Student: The target is a nucleotidyltransferase family protein from Actinomycetota.

Target sequence: MPEFHPKAILRALVDREVDFVLIGGLAGMARGSAYPSFDVDIAYERGTENLERLASALQDLQATLRGAPPDLPFVIDAKTLANGAHFTFQTPFGSLDILTDPDGAPPYVHLRRAAGEPVELEGERVLVASLDHLIAMKEAAGRPKDKLMATEYRVLSDELRAPRASS

Starting minibinder sequence: MTLKERLRAIFAPRPGIPRDRRLTEADFEERKAALRAVYRDLFPGAEEGQQVLGELFNALYIGAYEGWTLEQLHNAAAKAIERLP

Computed backbone of the complex, before any changes:
Amino acid sequence: MPEFHPKAILRALVDREVDFVLIGGLAGMARGSAYPSFDVDIAYERGTENLERLASALQDLQATLRGAPPDLPFVIDAKTLANGAHFTFQTPFGSLDILTDPDGAPPYVHLRRAAGEPVELEGERVLVASLDHLIAMKEAAGRPKDKLMATEYRVLSDELRAPRASS
Amino acid sequence: MTLKERLRAIFAPRPGIPRDRRLTEADFEERKAALRAVYRDLFPGAEEGQQVLGELFNALYIGAYEGWTLEQLHNAAAKAIERLP
């Protein structure tokens, strides 16, 4: 089984200049969560030029659909990505889910704006969803572990909003 | 029966089954088996329909993992299937 190497996944996306925001558990870790994550989830901009860049990155990663027979000749190109909203891929570096419209998230332009400054993660500078949006997405998912994660994220978010004394 | 009709039948609403019911393991396995039968009938010459078939496997897998309702699965599948001629 391939080990999880998020650096390789993020590098492939950054190298192709994909317009994306990191979401999910890895984004939570980047915001200070103690919960570990073992897959990469992204929200992506859905303009045709970005879909071409994303398709190229997925091809670089040797991505295949996790849910399909491994020998199904499924072509990853901008047209195919435009026809869907959520794809779950497997790569030699781990799982990568891509979503245009994650449940609980605002439209992409607002998600990206709220992400603010890129975060250095695994040696790459990437946009990471705000804690408020991560909370909304975890609450929309609704599983017991998602509710626990949302609770932790709320504590982190409250700490960031509180006035801090000089040190 | 055309490919399009066959795929529609796999994901069609079932009489007497609430559409807002979440997918069960049996719902997933039934549709996975039906899709695999379509795959076997088309492969190795599956040039036509291979992209939609991949999208349907993807939707089914996501739906099962995310706990979609039968309606959510039906809507995702129908969108993909309608792109077939």

Tutor: Every structure and effect on binding described here comes from a prediction model, not from a laboratory measurement.

Student: The binder's F57 rests against target loop residues G67, A68 and P69. Suppose F57Y were present. Would this make a poorer binder?

Tutor: Yes, a far poorer one, by prediction. The variant cannot be placed reliably on the target, so its contacts are unknown. The loop may leave no room or hydrogen-bond partner for the added hydroxyl.

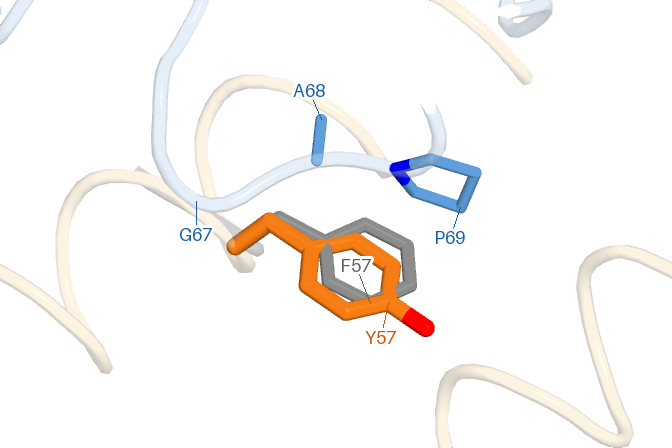
F57Y is overlaid on the parent pose near target G67, A68 and P69, with the old side chain gray, the new one orange and target residues blue. Only one of the repeated predictions is pictured each time, with dashes for its possible hydrogen bonds; some don't hold up in repeat predictions, and the text doesn't count them.

Student: The binder's Q51 touches target F74 and V75, and hydrogen-bonds to T80 and the V75 backbone. How does Q51F fare against the parent sequence?

Tutor: It is predicted to fare much worse, with no dependable binding position. Phenylalanine cannot make glutamine's hydrogen bonds, which probably anchor this spot.

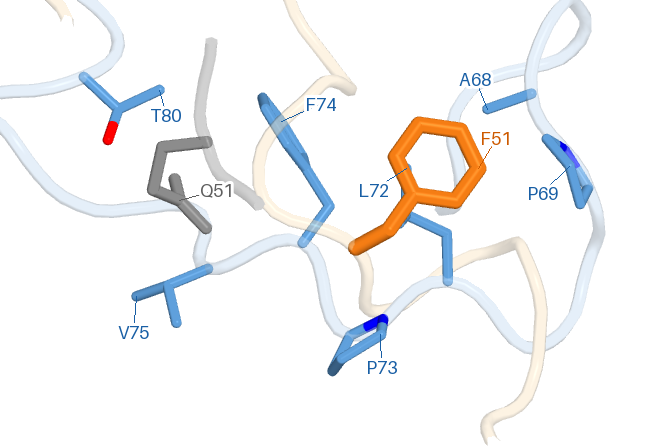
Q51F is overlaid on the parent pose near target F74, V75 and T80.

Student: The binder's E66 only grazes target H86. How would E66H change engagement?

Tutor: It leaves predicted engagement about unchanged and is not kept. Histidine lies more fully against target H86, apparently adding little.

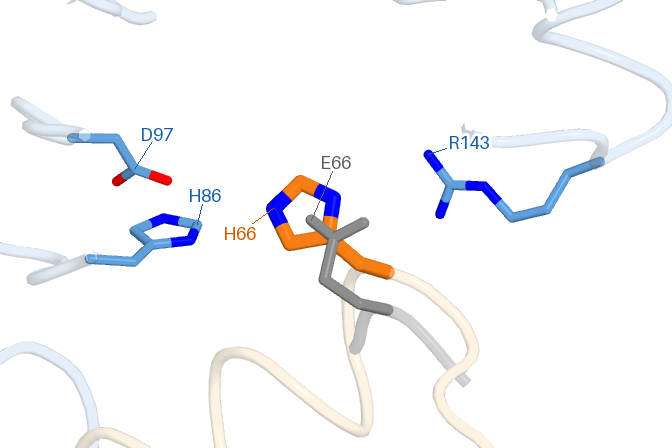
E66H is shown with target H86, D97 and R143.

Student: What would you expect from Q51K with F57K, replacing the binder's contacts with target F74, V75 and T80, and with G67 to P69?

Tutor: Expect much weaker binding. No convincing complex emerges. Lysine probably substitutes poorly for the amide, the ring or both, but the effects cannot be separated.

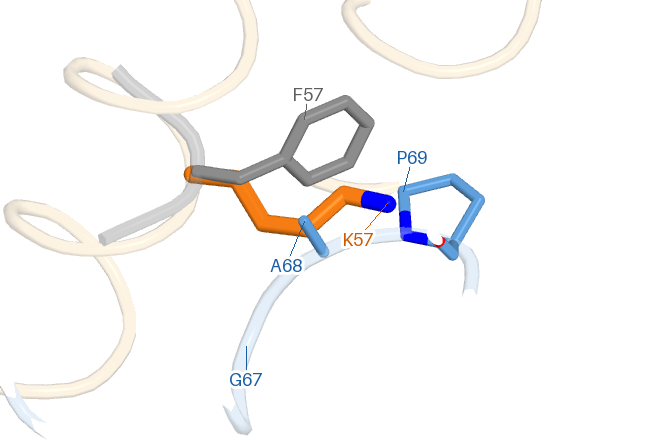
F57K is overlaid on the parent pose near target G67, A68 and P69.

Student: The binder's Y65 brushes target R143. Does Y65E favour or disfavour binding?

Tutor: It favours predicted binding and joins the parent sequence. The glutamate forms a salt bridge with target R66. That attraction may help, as may removing a large ring that made little contact.

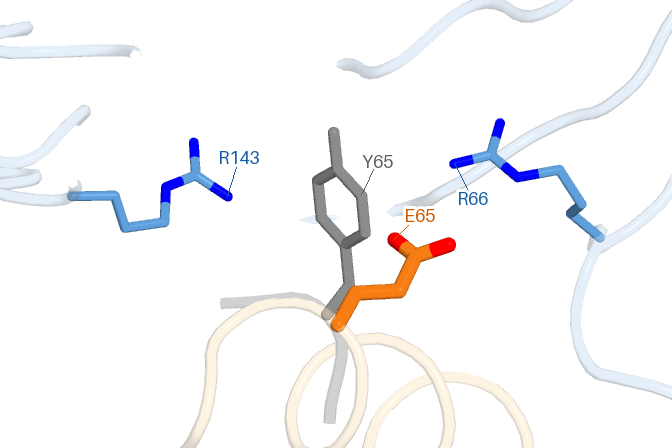
Y65E is shown with target R66 and R143.

Student: The binder's G54 lightly touches target L65, L72 and F74, while its E65 pairs with target R66. Suppose G54I and E65R were present. Would binding be poorer?

Tutor: Yes, far poorer in the prediction, with no trustworthy placement. Isoleucine may crowd a tight space, and arginine may repel target R66. Either or both could be responsible.

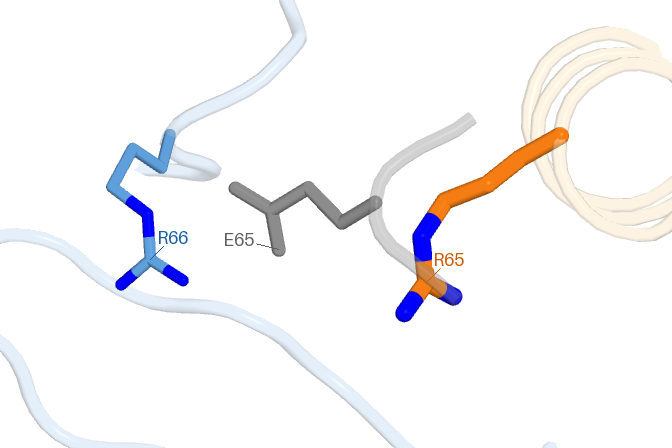
E65R is overlaid on the parent pose near target R66.

Student: The binder's Y61 lies against target R66 and G67. Briefly, how does Y61E fare?

Tutor: It is predicted to fare better and is carried forward. The glutamate contacts target T88 and R66, forming a salt bridge with the latter, while binder R36 gains a hydrogen bond to the target's G67 backbone. A negative charge probably suits that arginine better than a ring does.

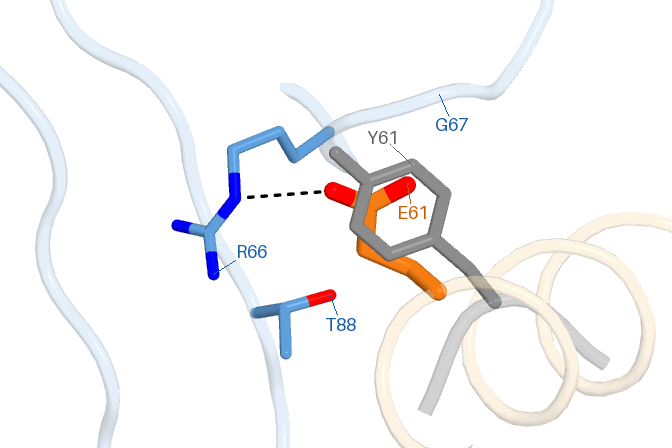
Y61E is shown with target R66, G67 and T88.

Student: The binder's E55 now makes only glancing contact with target F74. How would E55Y alter engagement?

Tutor: Modelled engagement stays about level, so E55 remains. Tyrosine sits against target F87, and other contacts shift. Binder N58, for example, loses hydrogen bonds to target H86 and T88 but gains one to the R66 backbone. The gains and losses may cancel.

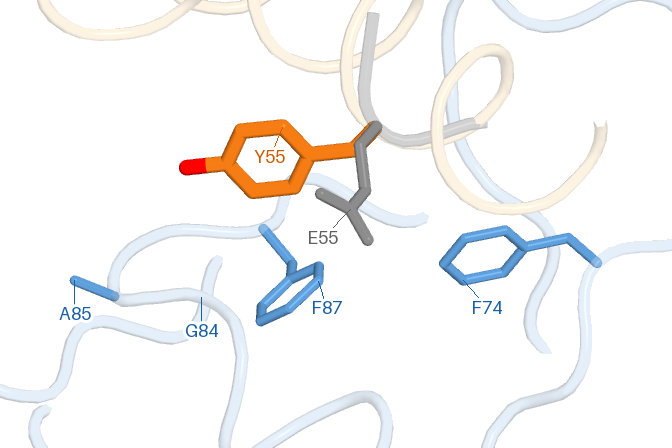
E55Y is shown with target F74, G84, A85 and F87.

Student: The binder's R83 just reaches target N83. What would you expect from R83Y?

Tutor: Expect weaker binding, likely. Tyrosine finds no lasting contact with the target. Arginine's flexible, polar reach may suit this spot, though so faint a contact hardly explains the loss.

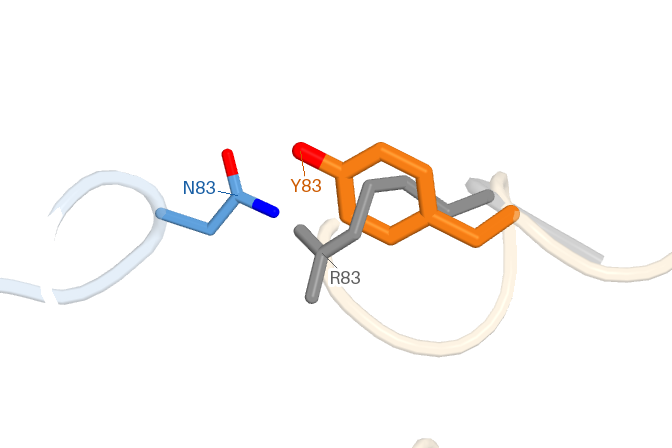
R83Y is shown with target N83.

Student: In the current parent sequence, F57 leans on target A68 and P69. Comment on whether F57L favours binding.

Tutor: It strongly disfavours predicted binding. Leucine retains target A68 but loses P69. Together with the tyrosine result, this suggests that the loop prefers a plain aromatic ring against its proline.

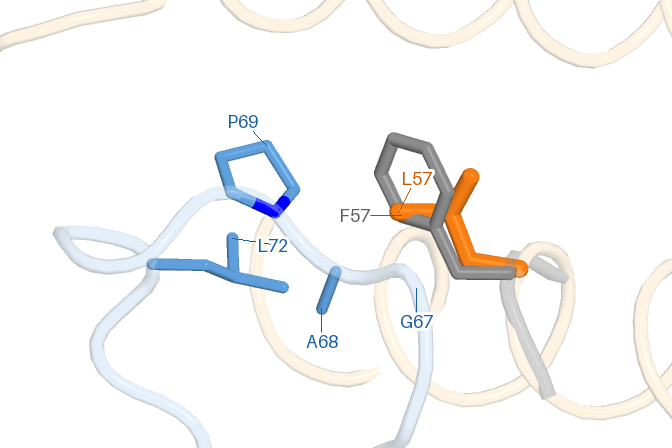
F57L is shown with target G67, A68, P69 and L72.

Student: The binder's E61 touches target T88 and forms a salt bridge with R66. Suppose E61D were present. Would the binder be poorer?

Tutor: No, it is predicted to be about as good, and E61 stays. Aspartate keeps the salt bridge, touches target G67 and hydrogen-bonds to T88. Charge seems to matter more here than length.

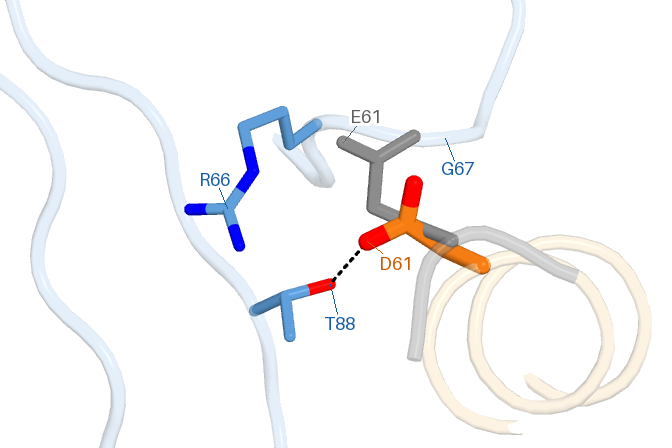
E61D is shown with target R66, G67 and T88.

Student: The binder's E65 sits near the similarly charged target D97 and has a backbone hydrogen bond with target R143. How does E65H compare?

Tutor: It fares about equally in the prediction and is not adopted. The backbone bond persists and the like-charge pairing disappears. Relief from repulsion may offset lost attraction to target R66, so an acid appears optional here.

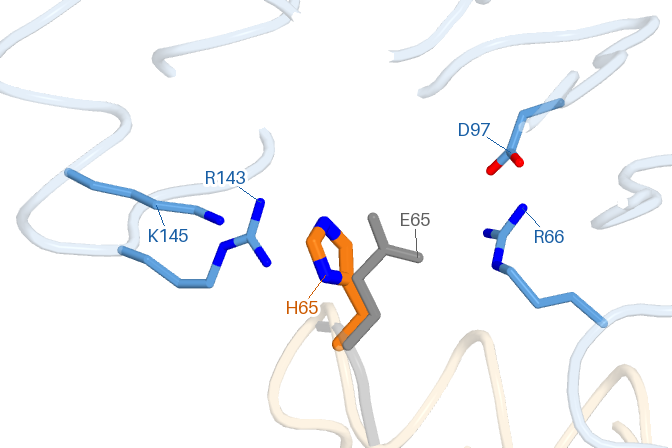
E65H is shown with target R66, D97, R143 and K145.

Student: The binder's F43 now has no consistent target contact, and its E66 skims target H86. How would F43P with E66Q change engagement?

Tutor: The pair strengthens predicted engagement, and both enter the parent sequence. Proline likewise makes no consistent contact, and glutamine still skims target H86. Binder Y39 gains packing against target D71, while binder R36 loses its bond to target G67. These contacts do not clearly explain the gain, and neither change can be credited alone.

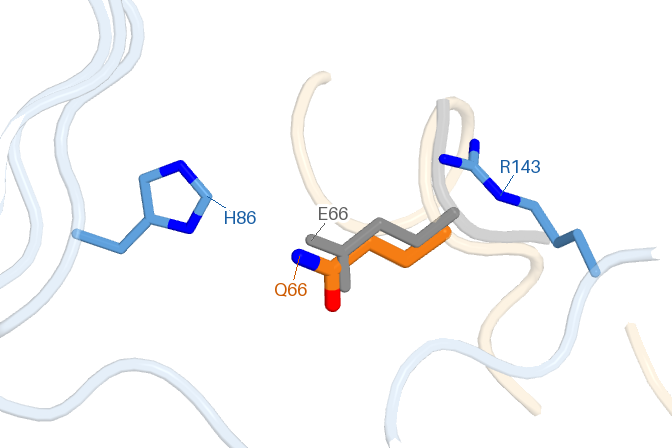
E66Q is shown with target H86 and R143.

Student: The binder's Y39 nestles against target P69, D71 and L72, hydrogen-bonding to D71's side chain and backbone. What would you expect from Y39K?

Tutor: Expect far weaker binding, with no reliable docked arrangement. Although lysine could attract target D71, it probably cannot replace tyrosine's combination of ring packing and hydrogen bonding.

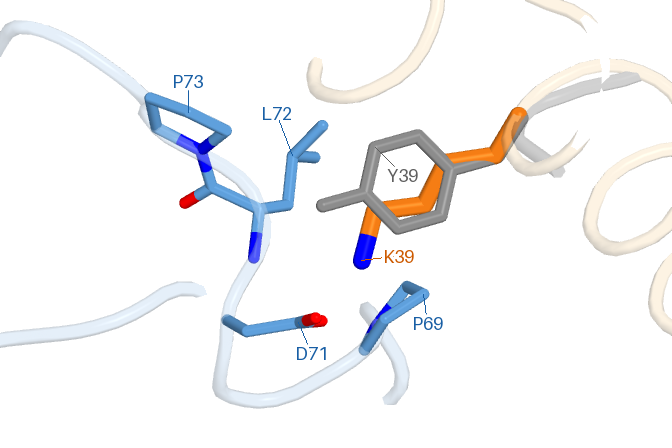
Y39K is overlaid on the parent pose near target P69, D71, L72 and P73.

Student: The binder's N58 touches target L65 and F87 and hydrogen-bonds to H86 and T88. Its E61 meets target R66 and T88. Does N58W with E61N favour or disfavour binding?

Tutor: The pair heavily disfavours predicted binding and leaves the placement uncertain. Tryptophan may disrupt the bonds to the target strand, while asparagine gives up the salt bridge with target R66. This variant cannot apportion the loss.

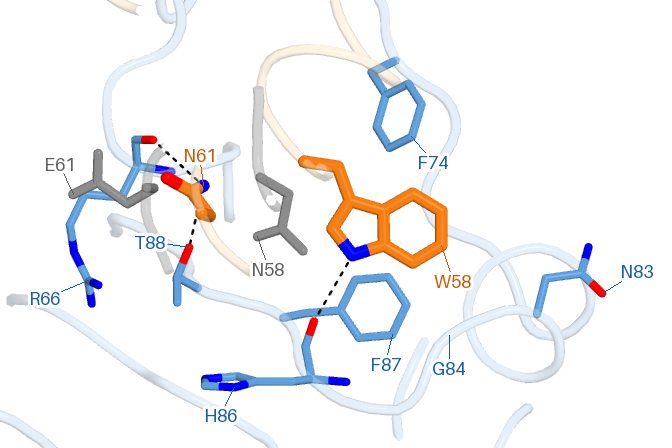
N58W and E61N are shown with target R66, H86, F87 and T88.

Student: Suppose N58F alone were present, replacing the asparagine that bonds to the backbone of target H86 and T88 and to T88's side chain. Would binding be poorer?

Tutor: Yes, much poorer by prediction, again without a credible complex. Changing this position is enough by itself, probably because a bulky ring cannot reproduce the small amide's hydrogen bonds.

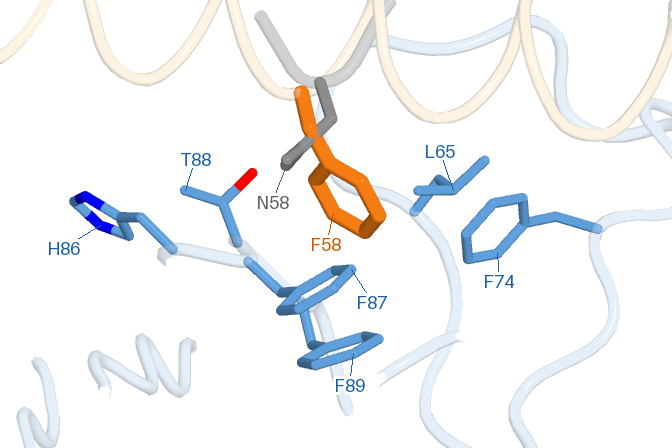
N58F is shown with target L65, H86, F87 and T88.

Student: Which design ranks highest overall?

Tutor: The one carrying F43P, Y61E, Y65E and E66Q. Its interface is modelled with confidence, and its predicted binding is far better than that of the starting design.

Final sequence: MTLKERLRAIFAPRPGIPRDRRLTEADFEERKAALRAVYRDLPPGAEEGQQVLGELFNALEIGAEQGWTLEQLHNAAAKAIERLP

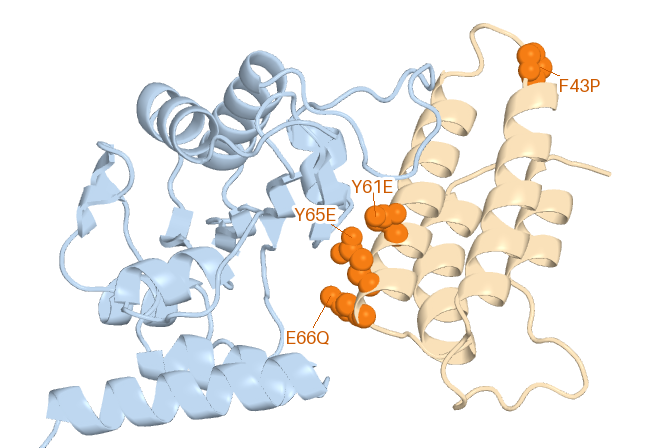
The final complex is shown with the target pale blue, the binder pale orange and side chains that differ from the start as orange spheres.

Student: What does this target want from a binder?

Tutor: The predictions favour two binder rings against the target loop around P69: tyrosine at 39, which also hydrogen-bonds to target D71, and phenylalanine at 57. They also favour two amides, glutamine at 51 for target V75 and T80, and asparagine at 58 for the target strand from H86 to T88.

Facing target R66, binder position 61 does best with an acid of either length, while 65 accepts glutamate or histidine. Arginine is preferred to tyrosine at binder position 83, and 55 and 66 tolerate the substitutions tried. Proline at 43 and glutamine at 66 are supported only as a pair.

The predictions argue against trading the binder's amides at 51 and 58 for bulky rings, putting lysine at 39, or making even conservative changes at 57. Bulk at 54 and positive charge at 65 also call for caution, although they were only assessed together.